Researcher: The target is ketohydroxyglutarate aldolase from Azospirillaceae, possibly just one domain: MPKITVNVLIADDKMDKFDEVIRACRRAGLQVEQEMPLTGTVTGLIESDVFDSLREIEGVSAVEVSRHIRTPPPIDQIQ

The starting binder is an antibody Fv, numbered sequentially along each chain: VH: EVQLVESGGGLVQPGGSLRLSCAASGFTLDDYGIHWVRQAPGKGLEWVASIYLDIDRISYADSVKGRFTISADTSKNTAYLQMNSLRAEDTAVYYCARDTDPGTSNNYNGAIAYWGQGTLVTVSS VL: DIQMTQSPSSLSASVGDRVTITCRASQSVGSLLAWYQQKPGSAPSLLIYSATNLQSGVPSRFSGSRSGTDFTLTISSLQPEDFATYYCQQYYPKPPWTFGQGTKVEIK

Modelled complex:
């Protein structure tokens, strides 16, 4: 199954365990791309047929599908 | 080197109790999932219980809920399985096992990469 | 609960044979599936994680594949040390974490 980009929100009462919750998400197949500990958010890639499994993880309050990353302009474009 | 050594198996009567130990070396328990998996003689593998100390998560198979308790003592780097109200169907080799912890790595697998040698529990009159 | 149905329960094969073992999950587990090898008198050892990835030190004759909820372990050319029992296990992040019933690979 193709991987999709998701935003994972960490529950307020688990913010002191941010790194531990992210580790559990990795166990569930999340390929982490960016961590935002101040907002309790992490983004990453996961198979499209199991991204809902992240909601089973204690400390995950929400899982949202992100917009796709846009292709950057060709390198020779004028600034 | 990662090692897991189980102990505490033996012969016990139905309704009795045993406490299994899993002494870990080469890693600290705090950062890894620790699992108990059992195998009845001539049968397949059955997951029994898991503890994730980092997220304070404990889970049990339905067949052992209310009778078995998984725990850990980080000062001794040892996990335990307290088995109460034992039944004949609990007769098995009990393995202590550790998953592969991703830490910050995206080369994660939650599969069980490290296994002890097993300890035999026999529940018989 | 997610059931893992493994087949066949046993097979006989000769050294050099291609061997295929299948597991079916009763619902999607994504690629969160492992394969284990167990020799008599020994603990299981991990062969394949994430459905398709070889664990470090595992020979390249072992491979795993996924099609939906169907998973396959293949041994491309069976060696004498490969006569063992093989188990699949799903590790979808909701207990229980269930194993297939096992496949015993025996010498023909």

Where does it sit?

Modeller: VH meets a target helix at Glu20, Arg23, Arg26 and Arg27, and a strand at Gln31 and Val32. VL covers the target's Ala28 and a stretch from Glu47 to Glu56. I mark binder residues VH or VL; unmarked residues are the target's. All structures and binding outcomes here are computer predictions, not measurements.

Researcher: In CDR-H2, VH Asp54 forms salt bridges with Arg23 and Arg27, and VH Asp56 with Lys17. What do you predict for engagement with VH Asp54Gly plus VH Asp56Arg?

Modeller: Probably weaker engagement, with no reliable pose. Removing two acids and adding a positive charge likely suits this basic patch poorly, though I can't apportion blame between the swaps.

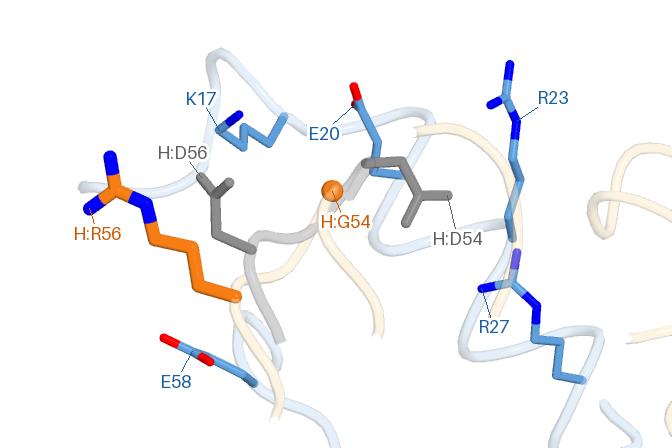
VH Asp54Gly and Asp56Arg near Lys17, Glu20, Arg23 and Arg27, with old side chains gray, new ones orange and target residues blue. Dashes in these pictures mark polar contacts in a single prediction; the text goes by what most predictions agree on, which may be fewer bonds.

Researcher: VL Gly30, in CDR-L1, grazes Glu47, Asp49 and Val50. Will VL Gly30Val let the binder engage more strongly?

Modeller: No, far less strongly, by prediction. The variant finds no convincing placement. Valine may crowd the target or disturb a loop shape that needs glycine.

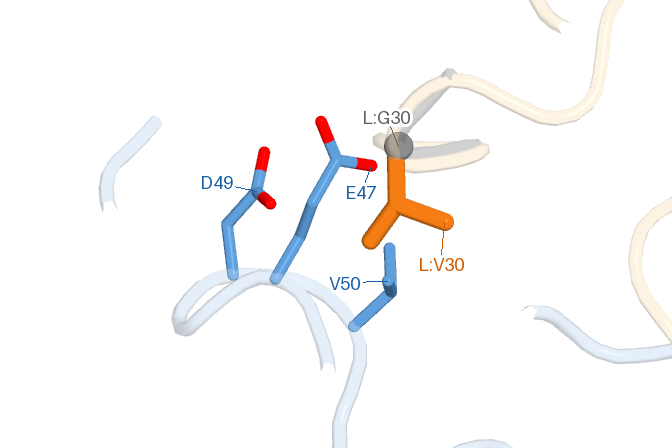
VL Gly30Val, overlaid on the parent's pose, beside Glu47, Asp49 and Val50.

Researcher: VH Asn106, in CDR-H3, hydrogen-bonds to Arg26 and the Val32 backbone and rests against Gln31. VL Tyr91, in CDR-L3, brushes Arg27. Does VH Asn106Leu with VL Tyr91Asp favour binding or disfavour it?

Modeller: It disfavours predicted binding and leaves the pose uncertain. Leucine cannot replace the amide's hydrogen bonds, but losing the tyrosine ring could also matter.

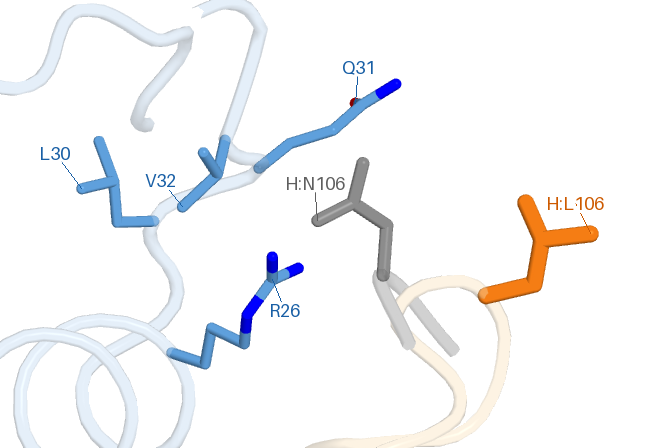
VH Asn106Leu beside Arg26, Gln31 and Val32.

Researcher: VH Thr104, in CDR-H3, makes a backbone hydrogen bond to Arg26. Is VH Thr104Asn expected to enhance or reduce affinity?

Modeller: Expected to do neither, so the parent sequence stays. The asparagine has no lasting contact, and VH Asp31 loses a backbone bond to Arg23. Neither bond seems essential.

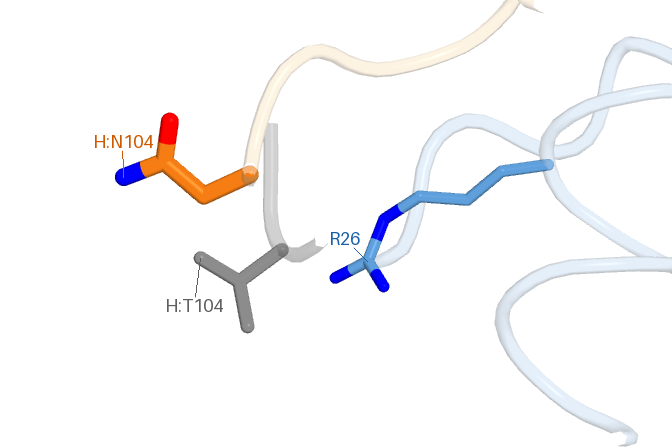
VH Thr104Asn beside Arg26.

Researcher: VL Tyr92, in CDR-L3, lies against Val50 and Ser53. Would you expect VL Tyr92Asp to loosen the binder's hold?

Modeller: Yes, I'd expect it to loosen greatly. No dependable pose emerges. Aspartate probably forfeits the ring's packing while bringing negative charge to an already acidic region.

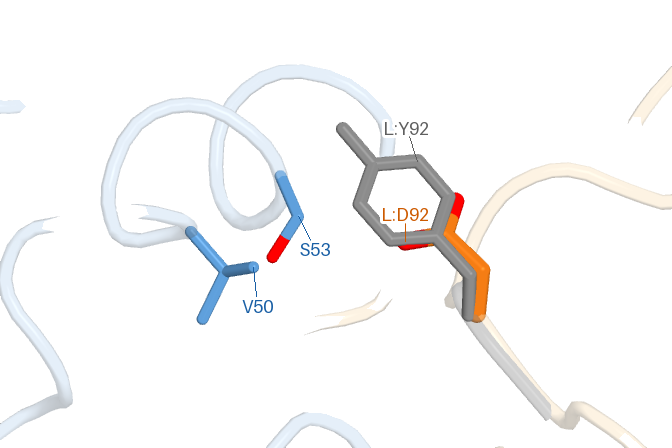
VL Tyr92Asp, overlaid on the parent's pose, beside Val50 and Ser53.

Researcher: VL Leu32, in CDR-L1, packs against Ala28. Tell me whether the VL Leu32Tyr variant gains or loses affinity.

Modeller: It loses predicted affinity, and its placement is unclear. Perhaps the larger ring fits poorly among its present neighbours.

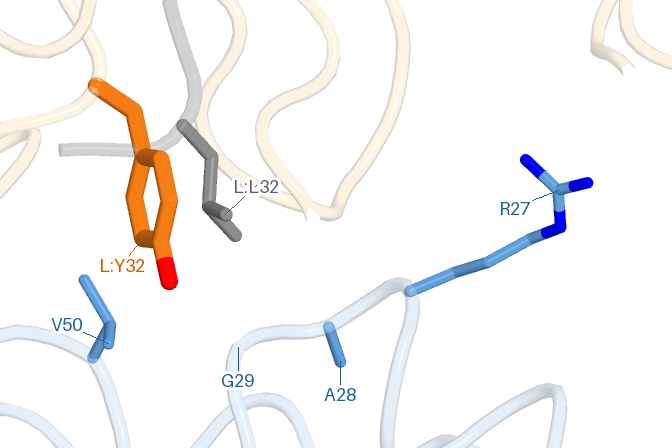
VL Leu32Tyr near Arg27, Ala28, Gly29 and Val50.

Researcher: In CDR-H3, VH Pro102 rests on Arg23, and VH Tyr108 on Arg26 and Arg27. Predict the consequence of VH Pro102Tyr with VH Tyr108Leu.

Modeller: Probably weaker engagement, without a trustworthy pose. Proline restrains a loop, and an aromatic face lies well against arginines. Either loss could be responsible.

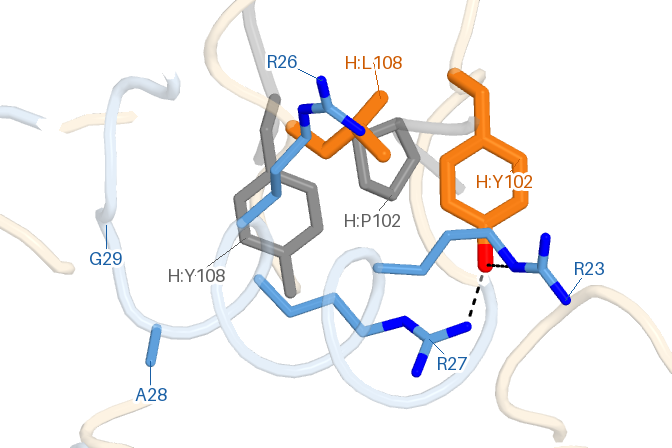
VH Pro102Tyr and Tyr108Leu near Arg23, Arg26 and Arg27.

Researcher: VL Pro93, in CDR-L3, touches Ala28 and Ser53, and VL Leu32 also touches Ala28. Will VL Pro93Phe together with VL Leu32Tyr strengthen engagement?

Modeller: Yes, the predicted engagement is stronger, and this becomes the parent sequence. VL Phe93 keeps proline's contacts and reaches Ile57, while VL Tyr32 meets Gly29 and Glu47. VH shifts too: VH Asp101 gains a backbone bond to Arg27, and VH Asp31 lets go of Arg23.

Since the tyrosine alone fares worse, phenylalanine seems to make the difference, perhaps by covering more nonpolar surface. It isn't tested alone, so the rings may cooperate.

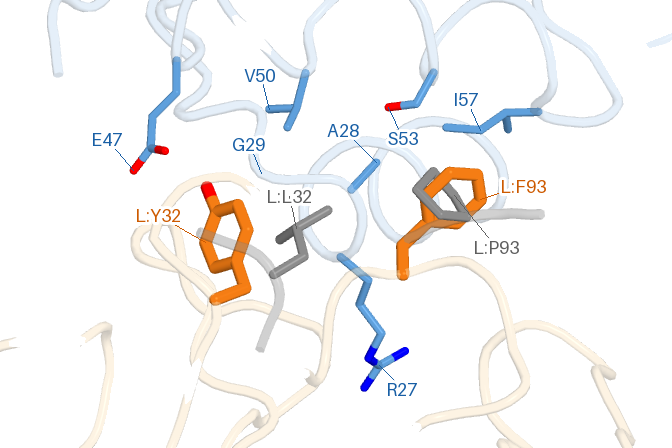
VL Pro93Phe and Leu32Tyr near Ala28, Gly29, Glu47, Ser53 and Ile57.

Researcher: VH Ser105, in CDR-H3, now only skims Arg26, and VL Gly30 still grazes Glu47, Asp49 and Val50. Does VH Ser105Thr with VL Gly30Leu favour binding?

Modeller: It strongly disfavours modelled binding, and no clear pose remains. Given the valine result, I suspect VL position 30 has little room, though the threonine may contribute.

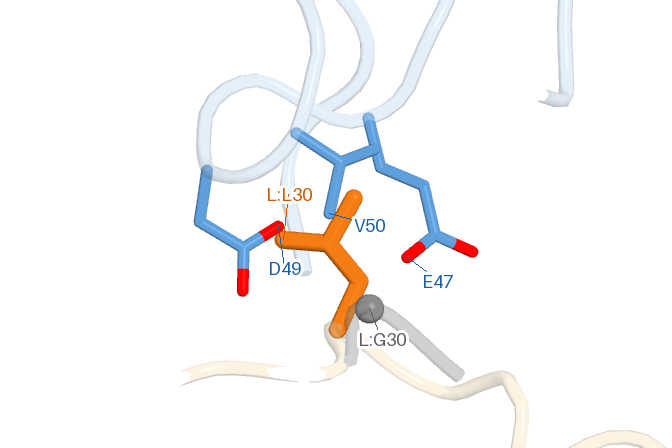
VL Gly30Leu, overlaid on the parent's pose, beside Glu47, Asp49 and Val50.

Researcher: VH Asp54 pairs with Arg23 and Arg27, and VL Phe93 sits against Ala28, Ser53 and Ile57. Is VH Asp54Thr plus VL Phe93Tyr expected to be affinity-enhancing or affinity-reducing?

Modeller: Expected to be sharply reducing, with the pose unresolved. Threonine cannot form the salt bridges, and tyrosine may push a hydroxyl into a nonpolar spot. These effects can't be separated.

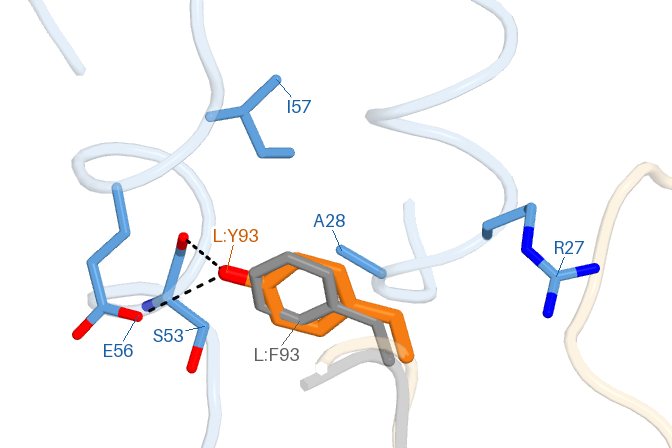
VL Phe93Tyr near Ala28, Ser53 and Ile57.

Researcher: VH Gly110, in CDR-H3, has no persistent target contact. Would you expect VH Gly110Gln to loosen the hold?

Modeller: Yes, the predicted hold is far looser, and the binder has no settled position. Contacts don't explain this; the loop may need glycine's small size or backbone freedom.

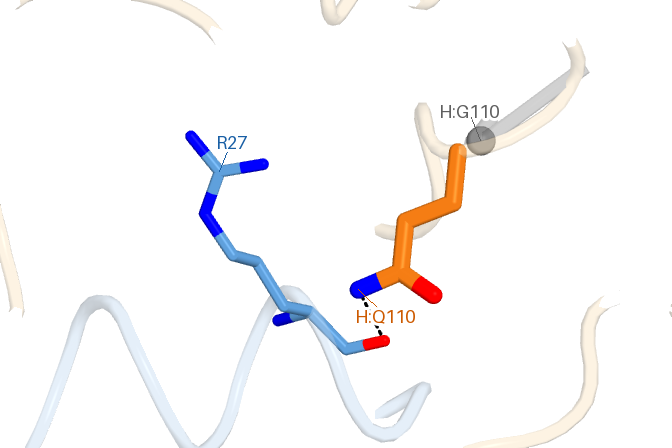
VH Gly110Gln with Arg27.

Researcher: VL Ser28, in CDR-L1, touches and hydrogen-bonds to Asp49. Does the VL Ser28Ala variant gain or lose affinity?

Modeller: It gains predicted affinity and becomes the parent sequence. Alanine only brushes Asp49. Elsewhere, VH Asn107 meets Gln31 and VH Asp31 gains a backbone bond to Arg27, while VH Asp101 loses its bonds to that arginine. The serine's bond is apparently dispensable, and the benefit may come from the binder resettling.

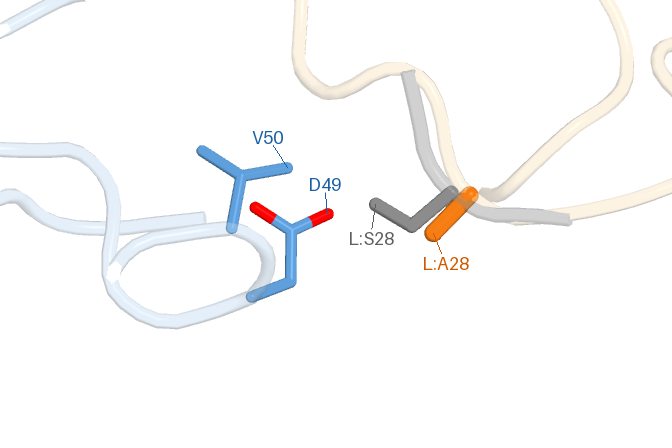
VL Ser28Ala beside Asp49 and Val50.

Researcher: VH Pro102 now just grazes Arg27. VH Asn106 packs against Gln31 and Val32 and bonds to the Val32 backbone. What do you predict for VH Pro102Glu with VH Asn106Ile?

Modeller: Probably much weaker engagement, with no credible pose. Like leucine, isoleucine has no side-chain group to bond with that strand. But both variants that replace VH Pro102 also do worse, so loop shape is another possible cause.

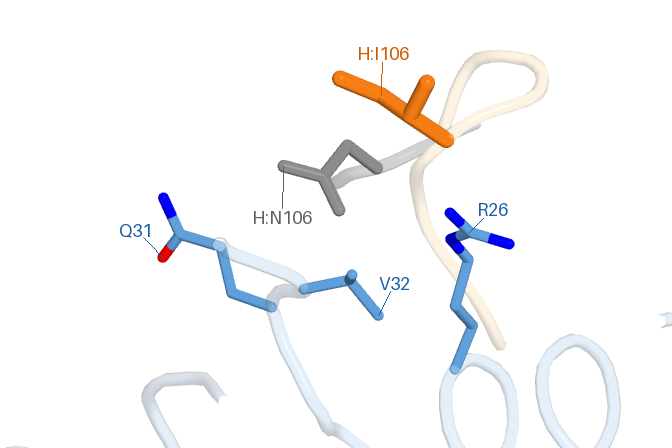
VH Asn106Ile beside Arg26, Gln31 and Val32.

Researcher: VL Ser31, in CDR-L1, hydrogen-bonds to Glu47 through both backbone and side chain. Will VL Ser31Glu let the binder engage more strongly?

Modeller: Yes, more strongly in the prediction, making this the parent sequence. The new glutamate sits close to Glu47, where like charges should repel, so its own contacts don't explain the gain. Meanwhile VH Pro102 and VH Gly103 gain backbone bonds to Arg27 and Arg26 respectively, VL Ala28 packs against Asp49, and VH Asp54 loses its bridge to Arg27. A small shift may seat CDR-H3 better.

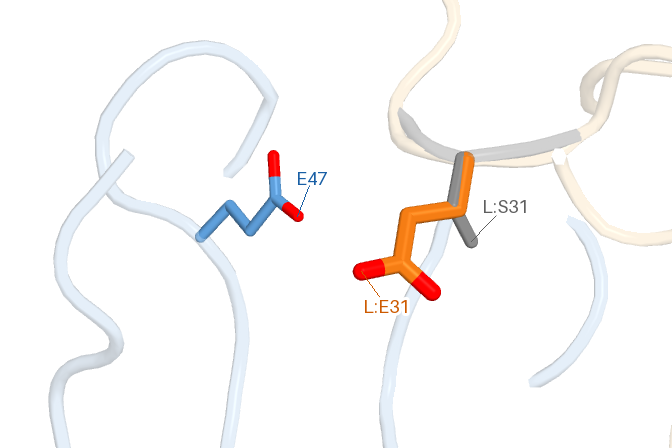
VL Ser31Glu beside Glu47, with the old binder overlaid on the new pose.

Researcher: VH Gly110 still makes no steady contact. In this parent sequence, does VH Gly110Gln favour binding or disfavour it?

Modeller: It heavily disfavours predicted binding, again without a believable pose. The same result in two backgrounds suggests this glycine supports the loop's structure.

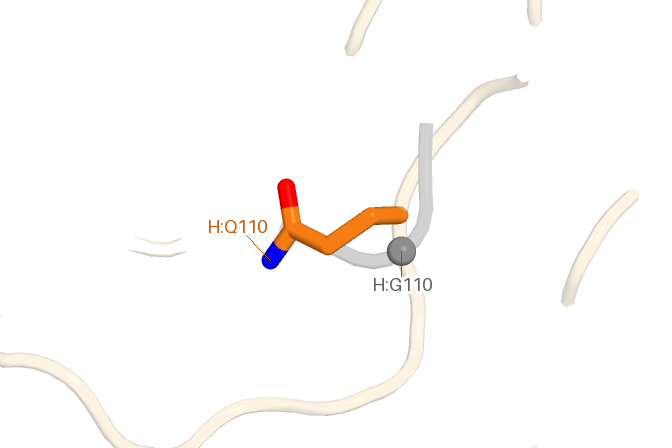
VH Gly110Gln, with no target residue close enough to draw.

Researcher: Which design comes out best overall?

Modeller: The one carrying VL Ser28Ala, Ser31Glu, Leu32Tyr and Pro93Phe: VH: EVQLVESGGGLVQPGGSLRLSCAASGFTLDDYGIHWVRQAPGKGLEWVASIYLDIDRISYADSVKGRFTISADTSKNTAYLQMNSLRAEDTAVYYCARDTDPGTSNNYNGAIAYWGQGTLVTVSS VL: DIQMTQSPSSLSASVGDRVTITCRASQAVGEYLAWYQQKPGSAPSLLIYSATNLQSGVPSRFSGSRSGTDFTLTISSLQPEDFATYYCQQYYFKPPWTFGQGTKVEIK

Its predicted binding is far better than the starting design's, although the interface is only moderately certain.

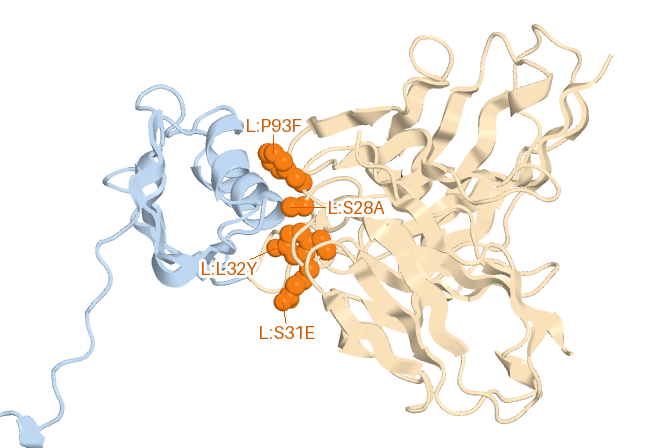
The whole final complex, target pale blue and binder pale orange, with changed side chains as orange spheres.

Researcher: What does this target want from a binder?

Modeller: The predictions favour aromatic side chains around Arg27, Ala28 and the nearby Val50, Ser53 and Ile57: VL Tyr92, with VL Phe93 and VL Tyr32 as a pair. On the arginine-rich helix, they favour keeping an acid at VH 54 for Arg23, VH Tyr108 against Arg26 and Arg27, and CDR-H3 backbone bonds around VH Pro102. The Val32 backbone appears to suit the amide of VH Asn106. Those VH preferences rest on paired swaps, so they are less certain.

At the acidic edge, VL Arg66 and VL Lys94 pair with Glu47 and Glu56, though neither is varied. Alanine at VL 28 and glutamate at VL 31 are favoured over the hydrogen-bonding serines, for reasons that remain unclear. The predictions argue against aspartate at VL 92, against stripping the CDR-H2 acids, and against bulk at VL Gly30 or VH Gly110, however little those glycines touch the target.